Biochemist: An arginine stands on a strand of this target, beside a patch of leucines and a phenylalanine. The protein is 3-dehydroquinate dehydratase from Ignavibacteria, paired with a 94-residue minibinder.

The target reads: MKILVINGPNLNILGKRDKAQYGNLTLEMIESKLSSEFSEDIFSFRQSNSESEICSLIQNSSLFDGILLNPGGYTHTSVAIRDAIEASTIPIIEIHLSNITSREDFRKKQLTSSKTAGYISGFKENSYLAGAYLIKKLFLSKLIEGEK

The starting binder reads: SNFYRKLLGGAKLTLEEAVKQMKGFLELSDEELDERFKDVSSDEAHQIQDEFVDNMKDIQLEQGLSEEEIKLFNEFTDKFTEYLRKRRAREAAQ

Predicted complex (target, then binder):
């Protein structure tokens, strides 16, 4: 399968921030682990701090089989990304490294998550692995339903 | 044939180059395709298809594709997949 992985704002500095919570985890390590664990599948990795670029990536992804989207803080604020997700013809699973239900009231509002196929939060790099597994299951379920 | 060896080596096509290759491929018979791919194995030909498909997905992410270009891509991939299936079947019968 071909899976697009979109990492939103500030994820490009993973490994330099929040070390107490994430240690030295980097996007490169997550990418390597995804490719290693799902060696039969192909991943395209994109990172952007731009709301508009994330919308464009989602809009320009119809040739892919699914998306793993970590929208970062845009989860809580972006109607634009939510609407791009809703318009998508392929399944999108939302990913967060940390448990997003902690601490701040605005972090409890999940604007983008409501339009995804589902979301996975709180398992660091394993949230991505679980998401990849679920993209593959959603694809198989769609084929089975189409036969019926 | 130089185009196919470039793809096996990891070279990337522009959209214009990719469209030209897809249109050219769709015009060829199975016999003409066998001549075009005579210097590559069926596994290498499959890898060429995979590299081309990945190149097109990256092009789509970077600049988008028109409905016409998506339709052309789907026709190309369907024909290429069917050609490889037939080629492998002939090899197995030998």
């Amino acid at each position: 399968m071909k899976i697009l992985v979109i990492n939103g704002p500030n994820l490009n500095i993973l490994g330099k921030r929040d070390k107490a919570q994430y240690g030295n985890l980097t996007l490169e390590m997550i990418e390597s682990k995804l490719s290693s664990e799902f060696s039969e599948d192909i991943f395209s990795f994109r990172q952007s701090n731009s709301e508009s670029e994330i919308c464009s990536l989602i809009q320009n992804s119809s040739l892919f089989d699914g998306i793993l989207l970590n929208p970062g803080g845009y989860t809580h604020t972006s109607v634009a990304i939510r609407d791009a997700i809703e318009a998508s013809t392929i399944p999108i699973i939302e990913i967060h490294l940390s448990n997003i239900t902690s601490r701040e009231d605005f972090r409890k509002k999940q604007l983008t998550s409501s339009k995804t196929a589902g979301y996975i939060s709180g398992f660091k790099e394993n949230s991505y692995l679980a998401g990849a597994y679920l993209i593959k299951k959603l694809f198989l379920s769609k084929l089975i339903e189409g036969e019926k | 044939s130089n185009f196919y060896r470039k793809l096996l080596g990891g070279a990337k096509l522009t959209l214009e180059e990719a469209v030209k290759q897809m249109k050219g491929f769709l015009e060829l018979s199975d016999e003409e395709l066998d001549e075009r791919f005579k210097d590559v194995s069926s596994d290498e030909a499959h890898q060429i298809q995979d590299e081309f498909v990945d190149n097109m997905k990256d092009i789509q992410l970077e600049q988008g594709l028109s409905e016409e270009e998506i339709k052309l891509f789907n026709e190309f991939t369907d024909k290429f997949t069917e050609y490889l299936r037939k080629r492998r079947a002939r090899e197995a019968a030998q």

Structural biologist: All structures and outcomes here are computed, with nothing measured in a lab. Initially, binder D54 and D58 form salt bridges with target K2 and R46, respectively. Each step is compared with the incumbent, the best design so far.

Biochemist: What do D58L and L61I do in binder helix 4?

Structural biologist: The modelled interaction gets weaker. Binder D58 pairs with target R46, while L61 rests against target L4, R46, L57 and F64. The variant cannot be placed reliably, and either the lost charge or the altered branching could be responsible.

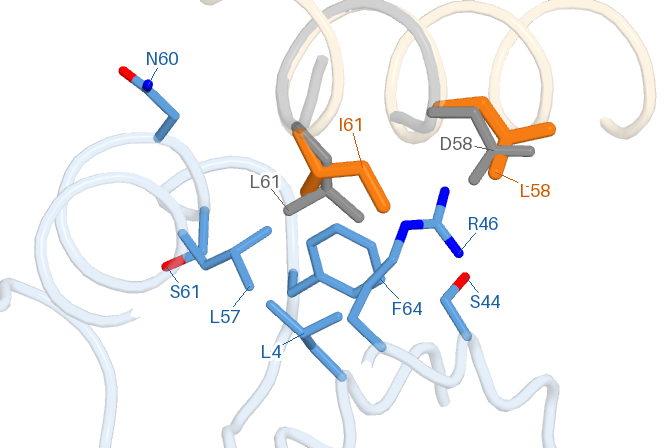
D58L and L61I are shown with old side chains gray, new ones orange, and target L4, R46, L57 and F64 blue. These views use one predicted model apiece and draw its polar contacts as dashes; the description keeps to bonds found in a majority of the models.

Biochemist: And L61K alone?

Structural biologist: It is a predicted loss, with no dependable pose. Lysine probably suits the leucine's largely hydrophobic surroundings poorly, and it brings positive charge near target R46.

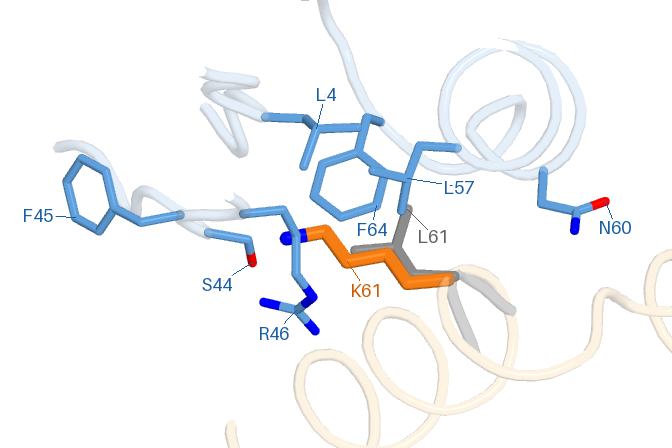
L61K is overlaid on the earlier pose near target L4, R46, L57 and F64.

Biochemist: What about Q60I with E62S, in the same helix?

Structural biologist: The pair is inferior by the score. Binder Q60 lies against target N60, S61 and L63, hydrogen bonding to S62 and the L63 backbone, whereas binder E62 only grazes target R46. Isoleucine's side chain cannot make those bonds, but the new pose is uncertain and neither replacement is isolated.

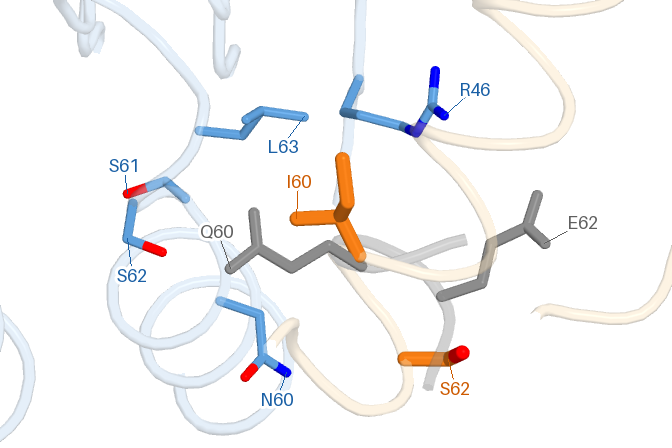
Q60I and E62S appear with target R46, N60, S62 and L63.

Biochemist: How does Q60R fare?

Structural biologist: It is predicted to be deleterious, and its placement is unresolved. Arginine can donate hydrogen bonds, but may be too long to reproduce glutamine's with the target loop.

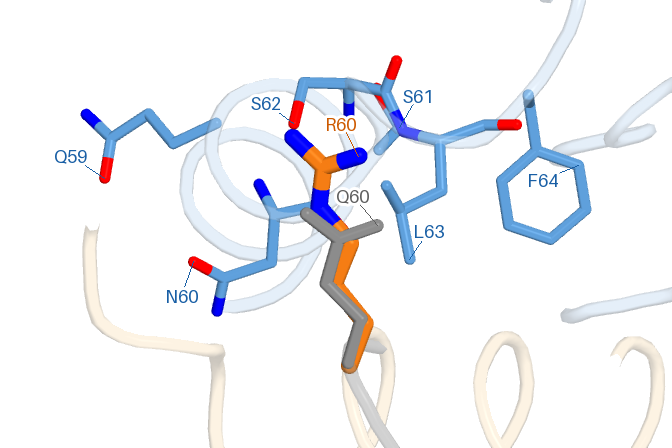
Q60R is laid onto the earlier pose beside target N60, S62 and L63.

Biochemist: And L65K, in the loop after helix 4?

Structural biologist: The modelled interaction weakens. Binder L65 only brushes target L63, and the lysine variant has no trustworthy pose, so the contacts explain little.

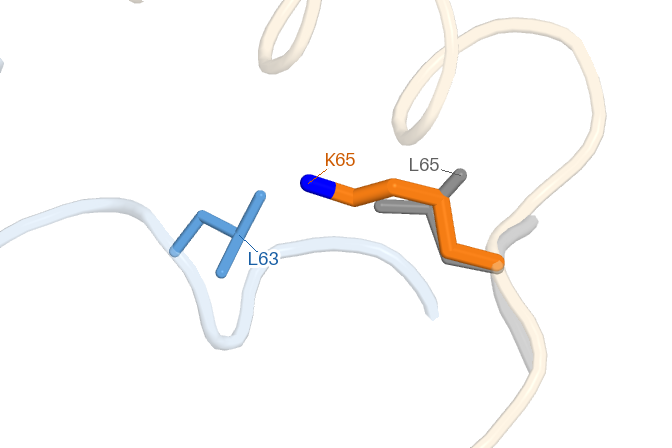
L65K is superimposed on the earlier pose beside target L63.

Biochemist: What does D78E do in helix 5?

Structural biologist: It is predicted to be neutral and is not kept. Neither acid holds a steady contact with the target, although binder V53 now meets target K2.

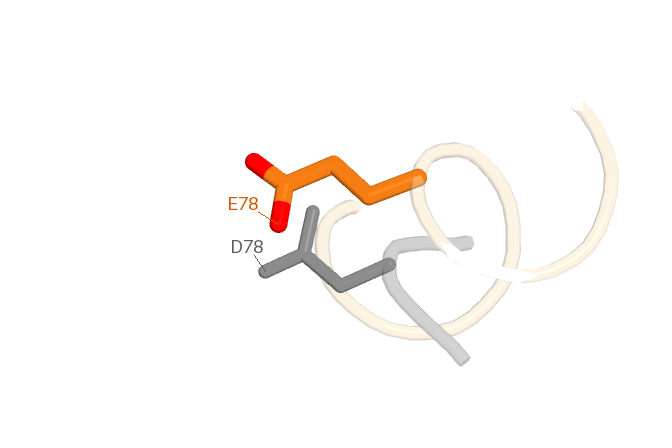
D78E is shown with no target residue close enough to draw.

Biochemist: What about Q60Y?

Structural biologist: That is a predicted loss, without a clear binding mode. A rigid aromatic ring may fit poorly where glutamine bonds to target S62 and L63.

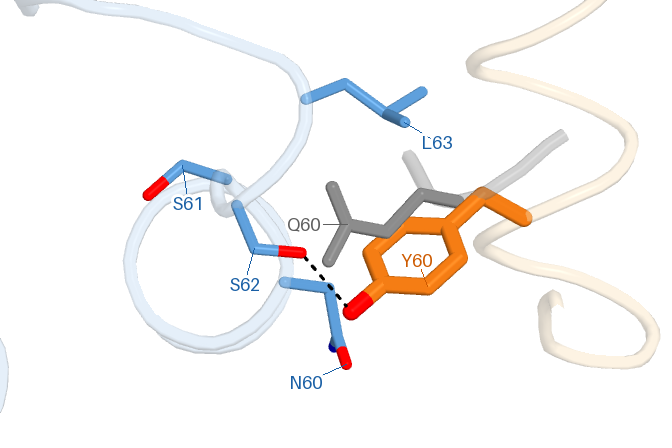
Q60Y appears with target N60, S61, S62 and L63.

Biochemist: And G64Y, in the binder's loop?

Structural biologist: By the score, it is inferior. Glycine scarcely reaches target N60, and the variant's position is uncertain. The loop may need glycine's backbone freedom or lack room for a ring.

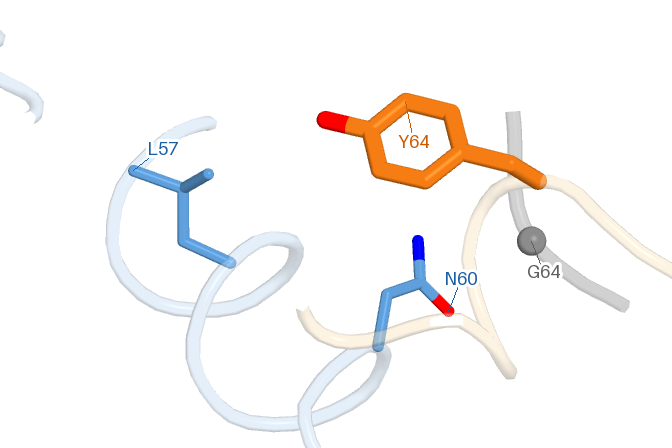
G64Y is overlaid on the earlier pose near target L57 and N60.

Biochemist: How does I70W do in helix 5?

Structural biologist: The modelled interaction gets weaker. Binder I70 skims target S62 and L63. Tryptophan may crowd that edge, though there is no reliable pose to confirm it.

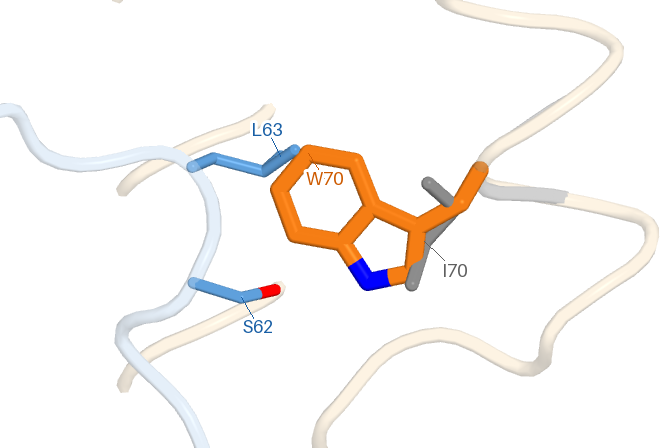
I70W is laid onto the earlier pose beside target S62 and L63.

Biochemist: And Q60K?

Structural biologist: It is predicted to be deleterious, again with no settled placement. Like isoleucine, arginine and tyrosine, lysine presumably cannot match glutamine's fit against target S62 and L63 in the starting pose.

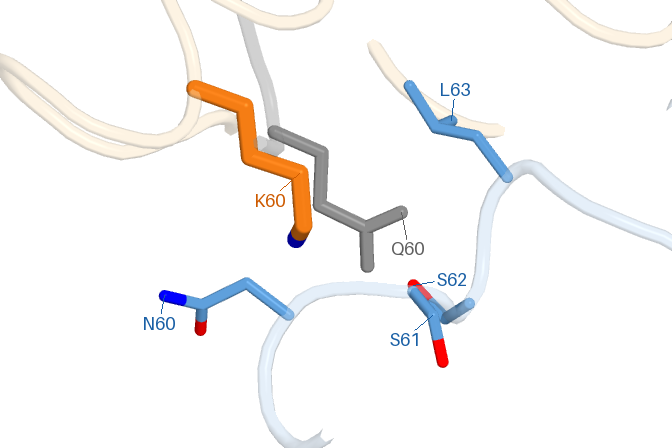
Q60K appears with target N60, S61, S62 and L63.

Biochemist: What does K57W do in helix 4?

Structural biologist: It brings a large predicted gain and becomes the incumbent. Lysine lies against target K2, L63 and F64. Tryptophan reaches target L4, R46, L57, L63 and F64 and hydrogen bonds to the N60 backbone, so its ring probably covers the hydrophobic patch more fully.

The pose also shifts. Binder H46 now meets target E40 and bonds to the S39 and D41 backbones, while binder Q60 loses its contacts with target N60 and S61 and its bond to the L63 backbone.

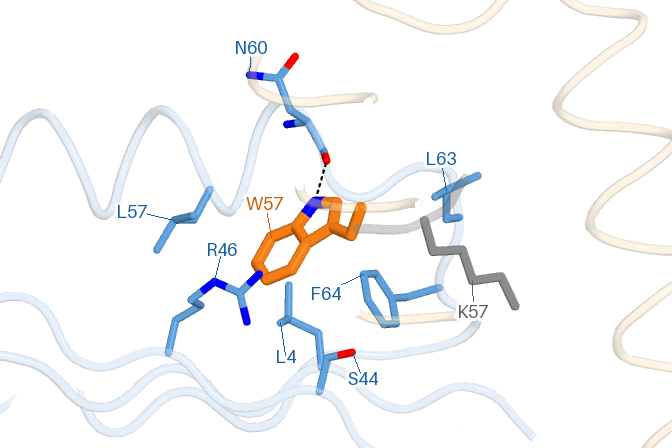
K57W is shown among target L4, R46, L57, N60, L63 and F64.

Biochemist: What about Q49I with D58P, both in helix 4?

Structural biologist: This step is a predicted loss. Binder position 49 touches target I42 either way, but proline gives up the salt bridge to target R46 and may distort the helix. Binder D50 and D54 gain hydrogen bonds to the target, while binder L61 and I70 lose touch with target L57 and L63, respectively. Neither replacement can be blamed alone.

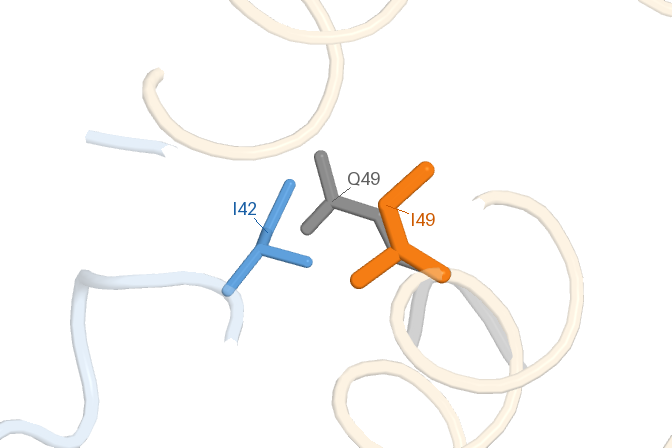
Q49I appears beside target I42.

Biochemist: And W57F?

Structural biologist: The modelled interaction gets much stronger, making this the incumbent. Phenylalanine keeps target L4, R46, L57 and F64, while giving up L63 and the N60 backbone bond. Those losses do not explain the gain, but perhaps the smaller, wholly nonpolar ring seats more comfortably.

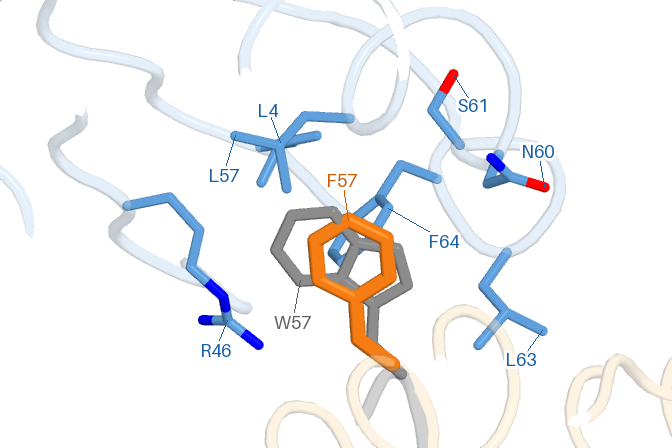
W57F is shown among target L4, R46, L57, N60, L63 and F64.

Biochemist: How does L65Y fare in the loop?

Structural biologist: It is inferior by the score. Both side chains touch target L63, but binder I70 loses its own contact there, even as binder R85 reaches target E40. The bulkier tyrosine may displace its neighbour.

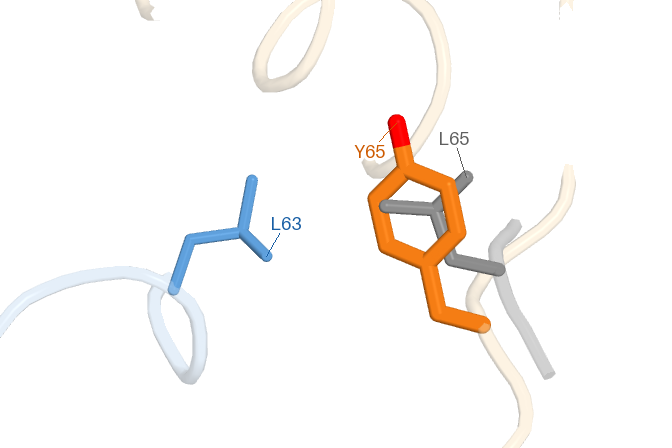
L65Y appears beside target L63.

Biochemist: What do H46K and Q60M do in helix 4?

Structural biologist: Together they are predicted to be beneficial, and both join the incumbent. Binder K46 keeps histidine's bond to the target D41 backbone but loses the one to S39. Binder M60 leans on target N60, replacing glutamine's bond to target S62 and contact with L63. Glutamine may be more dispensable since the pose shifted, though either replacement could supply the gain.

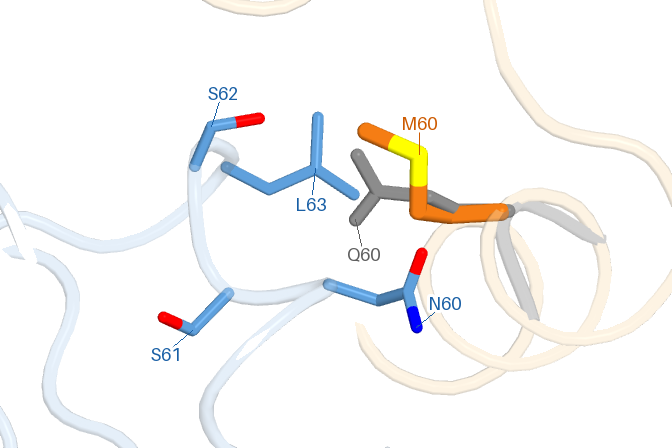
Q60M appears with target N60, S61, S62 and L63.

Biochemist: And F73L with A92K, in helix 5?

Structural biologist: The pair is about level by the score and is not kept. Binder F73 touches target K2 and L63, leucine retains only L63, and position 92 has no stable contact either way. Changes elsewhere may offset each other: binder R85 gains a salt bridge to target E40, for instance, while binder L65 leaves target L63.

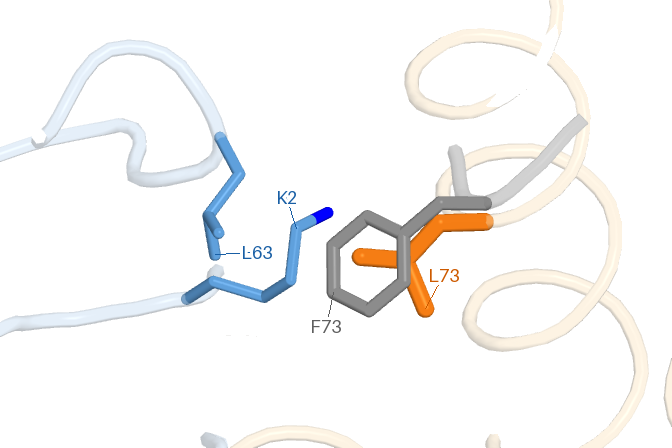
F73L is shown with target K2 and L63.

Biochemist: What about R85A, in the same helix?

Structural biologist: The modelled interaction is essentially unchanged, so the incumbent stays. Arginine only grazes target E40 and alanine makes no lasting contact, suggesting that this position contributes little.

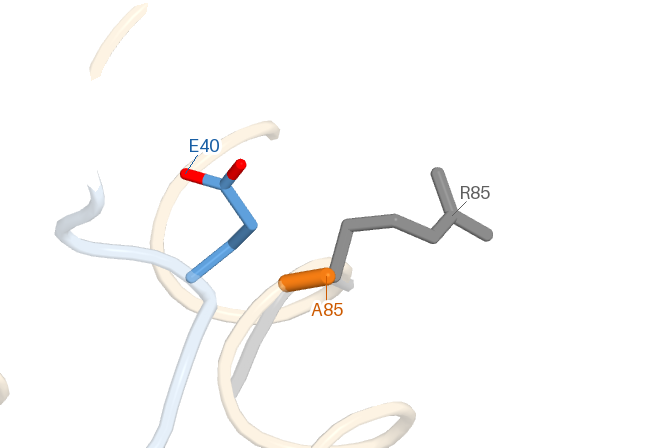
R85A appears near target E40.

Biochemist: Which design is best overall?

Structural biologist: The one carrying H46K, K57F and Q60M, which has a confidently modelled interface and a large predicted gain over the start.

Its sequence is: SNFYRKLLGGAKLTLEEAVKQMKGFLELSDEELDERFKDVSSDEAKQIQDEFVDNMFDIMLEQGLSEEEIKLFNEFTDKFTEYLRKRRAREAAQ

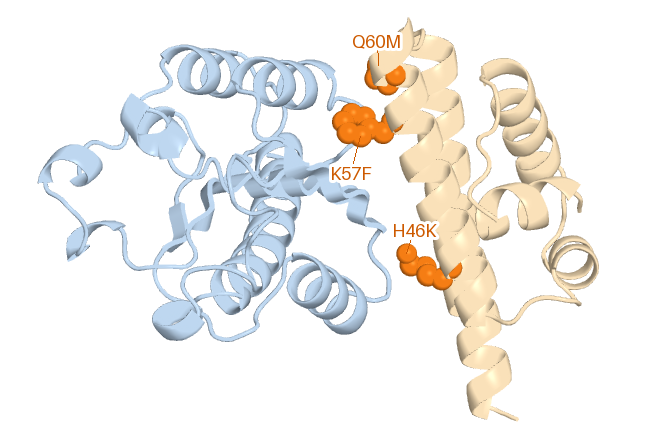
The final complex shows the target pale blue and the binder pale orange, with side chains that differ from the start as orange spheres.

Biochemist: So what does this target want from a binder?

Structural biologist: Above all, the predictions favor an aromatic ring at binder position 57, phenylalanine over tryptophan, against target L4, R46, L57 and F64. Around it, they favor a design with the acids D54 and D58 paired with target R46, and nonpolar V53 and L61 covering target I42, F64 and L57. Binder L65, I70 and F73 enclose target L63, while polar N74 and T77 hydrogen bond to target K2, though several of these positions are never varied alone. Binder K46 and M60 are favored as a pair.

The predictions argue against lysine at binder position 61 or 65, bulky rings at 64, 65 or 70, and the tested replacements of Q60 in the starting pose. Removing binder D58 also looks unfavorable, but that evidence comes only from paired replacements.